The target is a PII-like signaling protein from Ruminococcus.

Target sequence: MFCRLYMHTSLSREGVLAILEKHFGKAKKLGLSVCSFGRFDIMIRKNNEFHAEKLRMYPDGFLYYELTAEVEIYKDIVPTMNEISKALWSAGIPTVISCDKEEELNRYIMGL

Starting antibody Fv, with heavy (HC) and light (LC) chains each numbered sequentially: VH: EVTLKESGPALVKPTQTLTLTCTFSGFSLDIIGSIVGWIRQPPGKALEWLANIHWSDYKSYNPSLKNRLTISKDTSKNQVVLTMTNMDPVDTATYYCARIEGSSVSVWGQGTMVTVSS VL: DIQMTQSPSSLSASVGDRVTITCLASEDNDVPVAWYQQKPGKAPKLLIYATSNLESGVPSRFSGSGSGTDYTLTISSLQPEDFATYYCQQRLFSRLTFGGGTKVEIK

Structure prediction before any mutation:
């Protein structure tokens, strides 16, 4: 299942990766930005749409957060999403998740 | 000593369903991160990815063909099965089973030629 | 969706020539490229993985490079056994995309 993450943080891509590695174990790098944790693959990028003032807008400010990620989840889809969200929120990174409903799951956005 | 071998019919009539079996050895599809896929090549044409199946039974399909494709596995037999419905002469190709490791196909099967004609 | 544009579609070269094959990705996804060699009637064989890593048993005259959207396969000194078609490929998550191929003919 494909999901997109929007992450509100001043951390680098490497900093976010380090948080995920603390929770899921060391990732296998599949390129410069793509990392595999076995149960999921993640590609973390700077958000081209980042906007320091628009990110405060409600309800759509999350679209303007500093970082995005593309995630494909291969096992235990809902529990794995919750673990990723919890890892990021526990590290002080507000995260919104949007998933593709074409993967036979409801699209949803997770917030506070 | 990783090997994959495709088996199935050499000739299929238009509208029929193609079933291909990949039998592999030298690795297990139960190992976390293991992926087996199918790739085809029409005579004299480029390679086209069809489908993958993961150790977790997660499946992914070429979006242009996903309504016609089904992939499944039997890990106890080291087999992966591809089914493709409503075959047409344009589907004439060599079909390869493949081991995918990291970002690439590490090992290819020898391929099986499937001809779709009356 | 990623598209891989491979060029040239064919080329002819002499033994000893330096040959360069180019693969252009439609998007800069920072995704590594693999290269395959396919001889007539045979399955493809992996040459280069993760853009620049030589697969075990592949001669050192083969090399890969690139970043962003532009990737190359180089054969530093073409040999008679290098007559083949070459394919580039990217994997983005679980999906694979191949280039159209480059046929290398030896004169």
């Amino acid at each position: 299942m494909f999901c997109r993450l929007y992450m509100h943080t001043s951390l680098s891509r490497e900093g976010v990766l380090a948080i995920l590695e603390k929770h899921f174990g060391k990732a296998k790098k599949l390129g410069l930005s793509v990392c595999s944790f076995g149960r999921f693959d993640i590609m973390i990028r700077k958000n081209n749409e980042f906007h320091a003032e628009k990110l405060r807008m409600y309800p759509d400010g999350f679209l303007y957060y500093e970082l995005t990620a593309e995630v494909e989840i291969y096992k235990d889809i809902v529990p794995t999403m919750n673990e990723i969200s919890k890892a990021l929120w526990s590290a002080g990174i507000p995260t919104v998740i949007s998933c593709d409903k074409e993967e036979e799951l409801n699209r949803y956005i997770m917030g506070l | 000593e990783v090997t994959l071998k495709e088996s199935g019919p050499a000739l299929v009539k238009p509208t029929q369903t193609l079933t291909l079996t990949c039998t592999f050895s030298g690795f297990s599809l139960d190992i976390i991160g293991s992926i087996v896929g199918w790739i085809r090549q029409p005579p004299g044409k480029a390679l086209e990815w069809l489908a993958n199946i993961h150790w977790s039974d997660y499946k992914s399909y070429n979006p242009s063909l996903k309504n016609r494709l089904t992939i499944s596995k039997d890990t106890s037999k080291n087999q992966v099965v591809l089914t493709m419905t409503n075959m047409d002469p344009v589907d004439t190709a060599t079909y390869y089973c493949a081991r995918i490791e990291g970002s690439s196909v590490s090992v290819w099967g020898q391929g099986t030629m499937v001809t779709v004609s009356s | 969706d990623i598209q891989m544009t491979q060029s040239p579609s064919s080329l002819s070269a002499s033994v000893g020539d330096r040959v360069t094959i180019t693969c252009l990705a439609s998007e800069d996804n920072d995704v590594p490229v693999a290269w395959y060699q396919q001889k007539p009637g045979k399955a493809p064989k992996l040459l280069i993985y993760a853009t620049s890593n030589l697969e075990s048993g592949v001669p050192s005259r083969f090399s890969g490079s690139g970043s962003g959207t532009d990737y190359t396969l180089t054969i530093s000194s073409l040999q008679p056994e290098d007559f083949a078609t070459y394919y580039c490929q990217q994997r983005l998550f679980s999906r694979l995309t191949f280039g159209g191929g480059t046929k290398v003919e030896i004169k």

All structures and outcomes here are computed predictions, not measurements.

## HC H54W and HC G102D

Q: Would you keep or drop the variant with HC H54W and HC G102D?

A: Keep it; predicted binding improves, and it becomes the working design. In CDR-H3, HC G102 only grazes target K28 and L30, whereas aspartate rests against K28 and forms a salt bridge with it. In CDR-H2, HC W54 meets target Y74 as histidine does, with a larger ring system. Either the charge pair or the added aromatic surface could explain the gain.

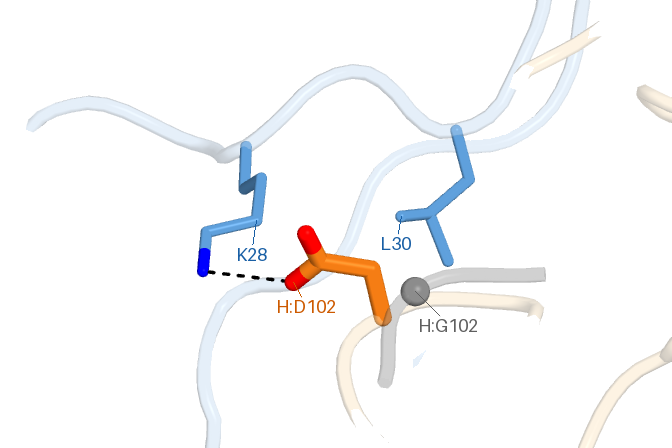
HC G102D beside target K28 and L30, with the old side chain gray, the new one orange and target residues blue. In every panel, a dashed line is a polar contact in that particular model; the discussion ignores those that don't recur across predictions.

## HC W55S and LC S94Y

Q: Good or bad for binding: HC W55S with LC S94Y?

A: Very bad, by prediction. In the working design, HC W55 lies against target G38 and K75, while LC S94 in CDR-L3 hydrogen-bonds to target E72 through both backbone and side chain. The variant cannot be placed reliably on the target, so lost tryptophan surface and crowding by tyrosine are only possible causes.

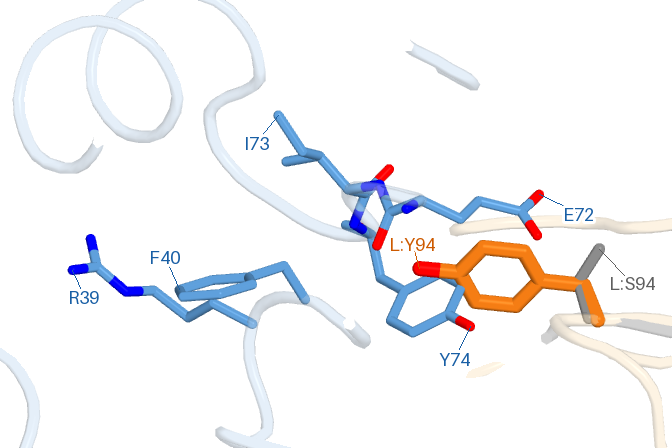
LC S94Y laid onto the earlier design's pose, near target R39, F40, E72, I73 and Y74.

## HC S103R

Q: Would swapping the working design for the HC S103R variant improve binding?

A: No, it is predicted to be a lateral change, and the working design stands. Serine at this CDR-H3 position hardly reaches target L30; arginine leans on it and forms a salt bridge with target D41. However, LC R91 loses its own bridge to D41, and HC D102 stops packing against target K28. The gains and losses appear to cancel.

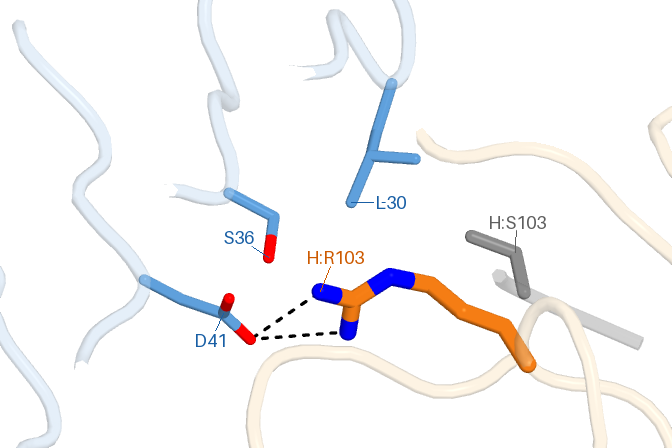
HC S103R with target L30, S36 and D41.

## HC I32E and LC N29Y

Q: What verdict describes the effect of HC I32E with LC N29Y on predicted binding?

A: Improvement. Both changes join the working design. In CDR-L1, LC N29Y trades a hydrogen bond to target R45 for contact with target M43, whose flexible, sulfur-bearing side chain suits an aromatic ring. HC position 32, in CDR-H1, has no consistent target contact before or after. The tyrosine is the more visible explanation, but neither change is tested alone.

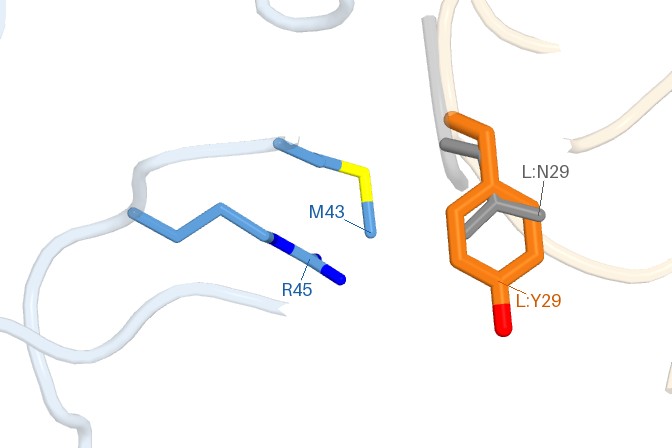
LC N29Y beside target M43 and R45.

## HC S56D and LC Y29E

Q: True or false: HC S56D with LC Y29E would boost affinity?

A: False; predicted affinity falls sharply. The changes replace a CDR-H2 serine that hydrogen-bonds to the backbone of target Y74 and touches K75, and the tyrosine resting on target M43. No dependable pose emerges. Although target K75 and R45 offer positive charge nearby, a carboxylate may be a poor substitute for either the small hydroxyl or the ring.

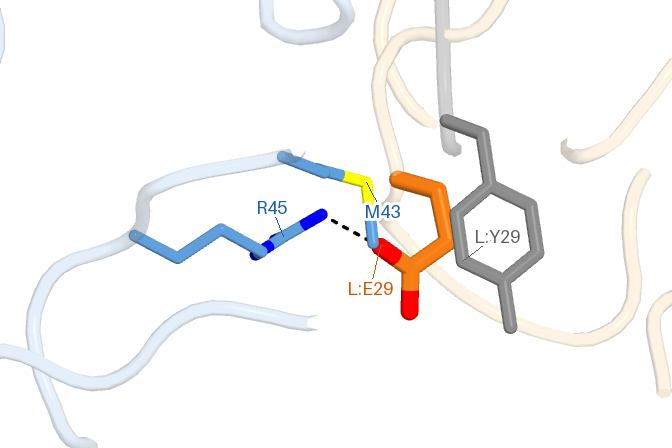
LC Y29E with target M43 and R45.

## HC W54Y and LC F93H

Q: Would you keep or drop the variant with HC W54Y and LC F93H?

A: Drop it; modelled binding suffers badly. In the working design, HC W54 contacts target Y74, and LC F93 in CDR-L3 nestles among target F2, D41, I42, M43, E70 and E72. A smaller, polar histidine may fill that site poorly, but the variant's placement is uncertain and the HC change could share the blame.

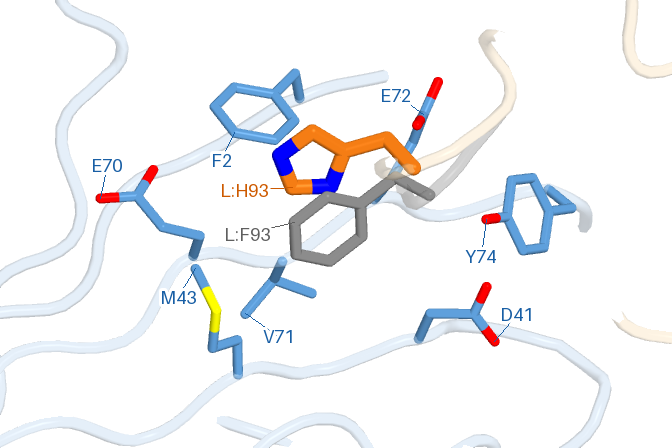
LC F93H laid onto the earlier design's pose, among target F2, D41, M43, E70 and E72.

## LC F93Y

Q: Good or bad for binding: LC F93Y?

A: Bad, and the predicted loss is large. Tyrosine keeps most of phenylalanine's neighbours and adds a hydrogen bond to target E70, losing only target I42. These contacts hardly explain so steep a fall. Perhaps the hydroxyl displaces the ring, or costs more to strip of water than its new bond repays.

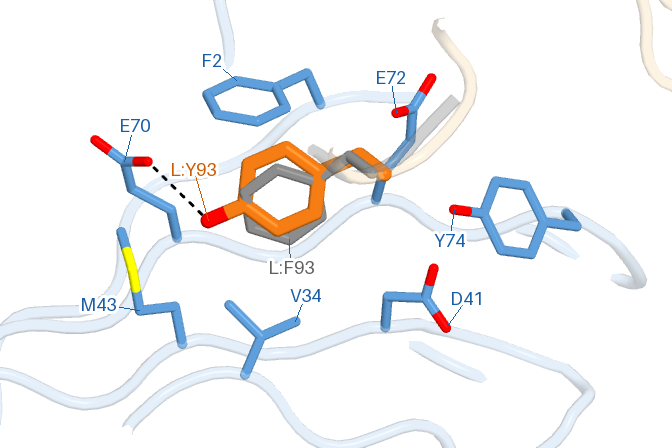
LC F93Y among target F2, D41, M43, E70 and E72.

## LC V31W and LC F93H

Q: Would replacing the working design with the LC V31W plus LC F93H variant improve binding?

A: No, the prediction is a setback. In CDR-L1, LC W31 keeps valine's contact with target V34 and also reaches L30. LC H93 hydrogen-bonds to target E70 but lets go of D41, I42 and M43.

Elsewhere, new contacts with target L30, R45 and Y74 appear, while LC Y29 leaves target M43, and HC Y58 and LC S94 each lose part of their hold on target E72. The additions seem not to cover the losses around LC position 93, though the tryptophan's own effect is unknown.

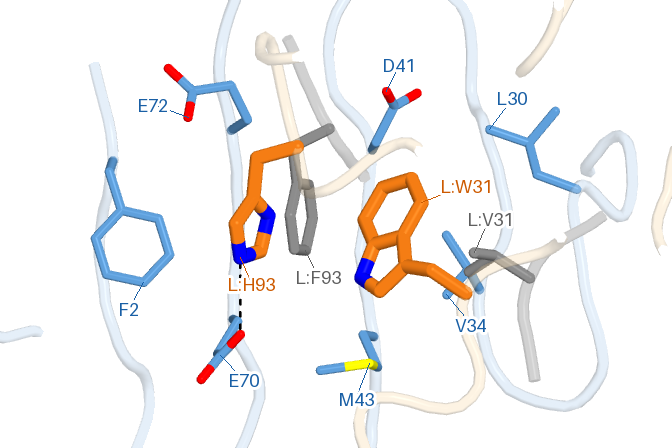
LC F93H and LC V31W with target F2, L30, V34, D41, M43, E70 and E72.

## HC S56T

Q: What does HC S56T do to predicted binding?

A: Decline. Threonine preserves both the hydrogen bond to the backbone of target Y74 and the contact with K75, so the contacts leave the result unexplained. Its extra methyl group may sit awkwardly in this loop.

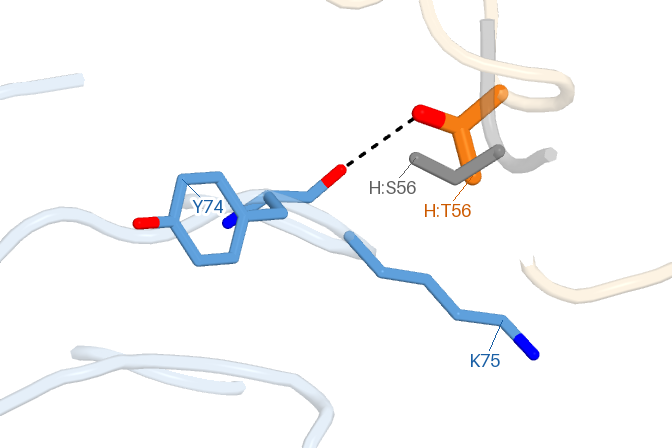
HC S56T beside target Y74 and K75.

## HC Y58V

Q: True or false: HC Y58V would raise affinity?

A: False; computed affinity drops steeply. HC Y58, in CDR-H2, hydrogen-bonds to target E72 and the backbone of M1 while lying against E72 and Y74. Valine touches target Y74 and I77 but makes neither bond. The site probably needs tyrosine's combination of reach, flat surface and polar tip.

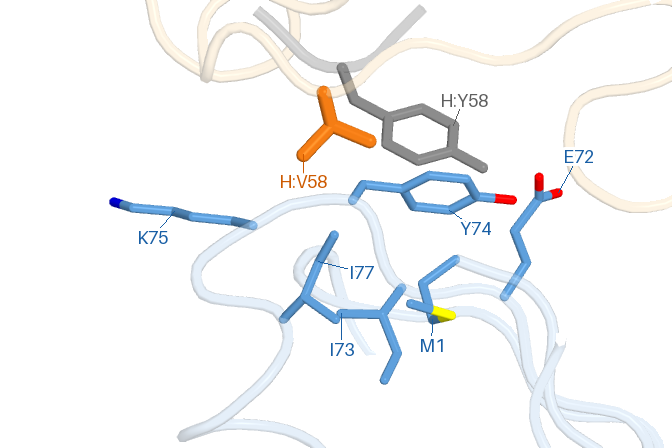
HC Y58V with target M1, E72, Y74 and I77.

## LC F93L

Q: Would you keep the LC F93L variant or drop it?

A: Drop it; predicted binding suffers. Leucine still meets target F2, D41, E70 and E72, but not I42 or M43. LC L92 picks up target M43, and LC Y29 gains contacts with target S33 and R45, without rescuing the result. Being hydrophobic is apparently not enough here; phenylalanine's size and shape seem to matter too.

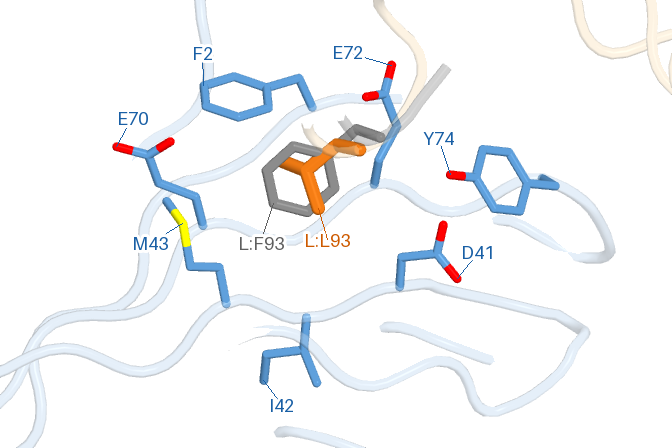
LC F93L among target F2, D41, I42, M43, E70 and E72.

## LC P32Y

Q: Good or bad for binding: LC P32Y?

A: Good, with a large predicted gain, and this becomes the working design. Proline at this CDR-L1 position contacts only target L30. Tyrosine spreads along the target loop at K29, L30 and G31, and its backbone hydrogen-bonds to that of L30. Proline lacks an amide hydrogen, so the change plausibly supplies a backbone donor as well as more surface. LC D30 also gains a backbone-to-backbone bond with target L32, and HC W55 settles against target G38.

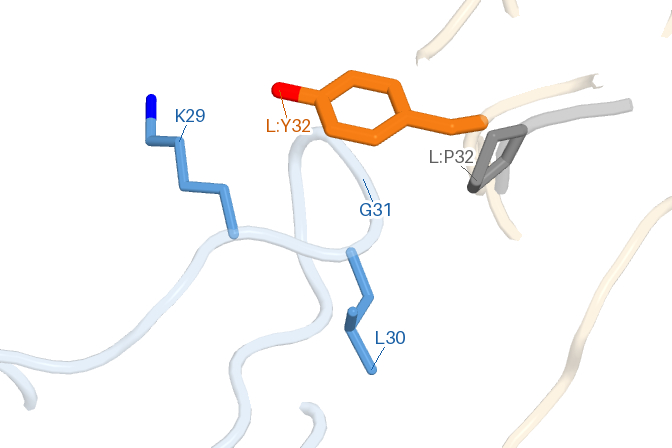
LC P32Y beside target K29, L30 and G31.

## LC F93N

Q: Would trading the working design for the LC F93N variant improve binding?

A: No, it is a major predicted setback. Of phenylalanine's partners, asparagine retains only target E72, and HC W55 also loses target G38. A short polar amide probably leaves bare much of the surface that the ring covers.

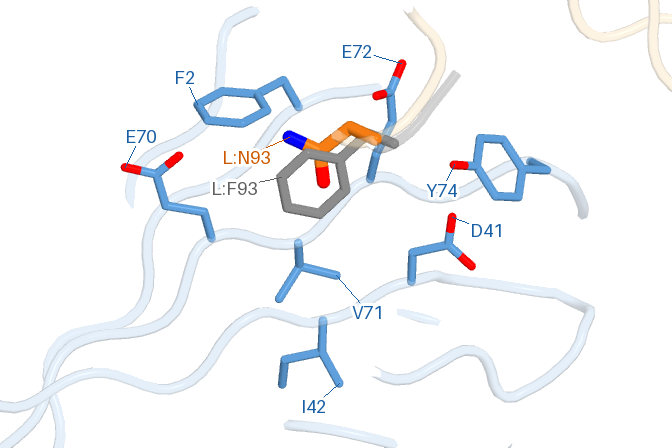
LC F93N with target F2, D41, I42, E70 and E72.

## HC S56D and LC S94V

Q: Which verdict sums up the binding consequence of HC S56D with LC S94V?

A: Decline. The predicted loss is large, and the antibody docks differently. The hydrogen bonds from HC S56 to the target Y74 backbone and from LC S94 to target E72 disappear. HC D56 now just brushes target K28, and LC V94 skims target L30, D41 and Y74. The serines may help set the binding orientation, but their roles cannot be separated here.

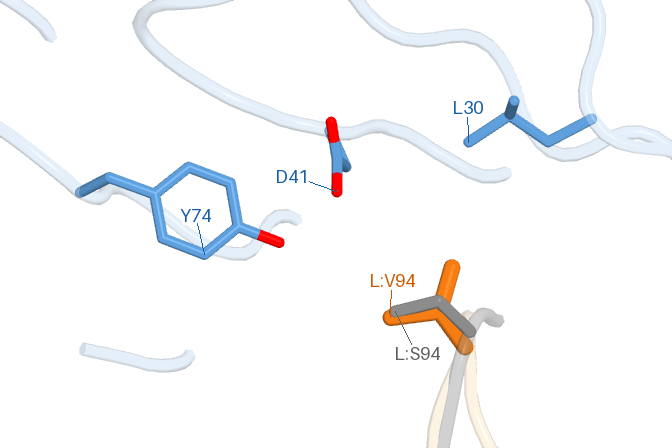
LC S94V near target L30, D41 and Y74, with the old binder laid onto the new pose.

## LC Y32Q and LC S94M

Q: True or false: LC Y32Q with LC S94M would boost affinity?

A: False; expected affinity is far lower. LC Q32 keeps the backbone bond to target L30 and contact with L30 and G31, but loses K29. LC M94 touches target E72 without serine's hydrogen bonds. Although LC R91 gains a bond to target Y74, HC W55, HC Y58 and LC F93 part from target G38, M1 and F2, respectively. Either change could be behind this wider loosening.

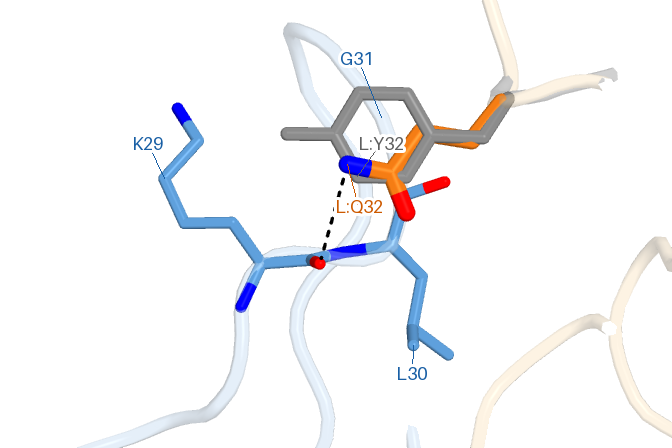
LC Y32Q beside target K29, L30 and G31.

## The resulting design

The best design is the LC P32Y variant, which also carries HC I32E, HC H54W, HC G102D and LC N29Y. Its interface is modelled with confidence, and it is predicted to bind far better than the starting antibody.

Final sequence: VH: EVTLKESGPALVKPTQTLTLTCTFSGFSLDIEGSIVGWIRQPPGKALEWLANIWWSDYKSYNPSLKNRLTISKDTSKNQVVLTMTNMDPVDTATYYCARIEDSSVSVWGQGTMVTVSS VL: DIQMTQSPSSLSASVGDRVTITCLASEDYDVYVAWYQQKPGKAPKLLIYATSNLESGVPSRFSGSGSGTDYTLTISSLQPEDFATYYCQQRLFSRLTFGGGTKVEIK

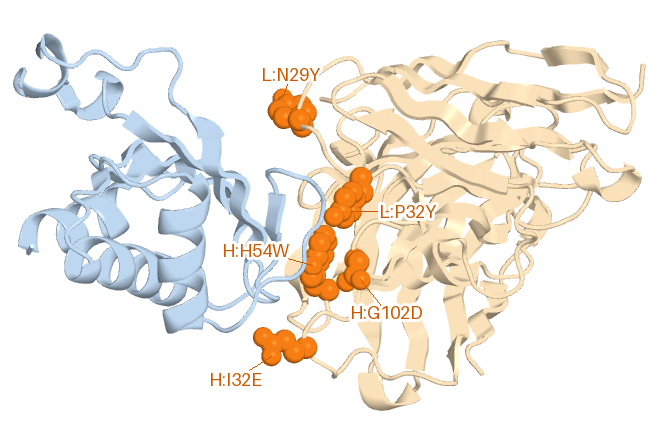
The whole final complex, with the target pale blue, the binder pale orange and side chains that differ from the start as orange spheres.

## What this target wants

On the target's strands, the predictions favor phenylalanine at LC 93, covering target F2, I42, M43 and the neighbouring acidic residues. Tyrosine, leucine and asparagine each do worse, as do both variants containing histidine. Around target E72 and Y74, they favor tyrosine at HC 58 and serine at HC 56, both making hydrogen bonds. Serine at LC 94 and tryptophan at HC 55 also look worth preserving, though they are only replaced alongside other changes.

Along the target loop from K28 to L32, the clearest gain comes from tyrosine at LC 32, which offers a broad side chain and a backbone able to pair with the target's. Aspartate at HC 102 facing target K28, tryptophan at HC 54 on target Y74 and tyrosine at LC 29 on target M43 each belong to a favorable pair of changes.

The predictions argue against shrinking the aromatic anchors, enlarging the hydrogen-bonding serines or giving up close packing for an extra polar bond. They show no benefit from an arginine that takes over the salt bridge LC R91 already makes with target D41.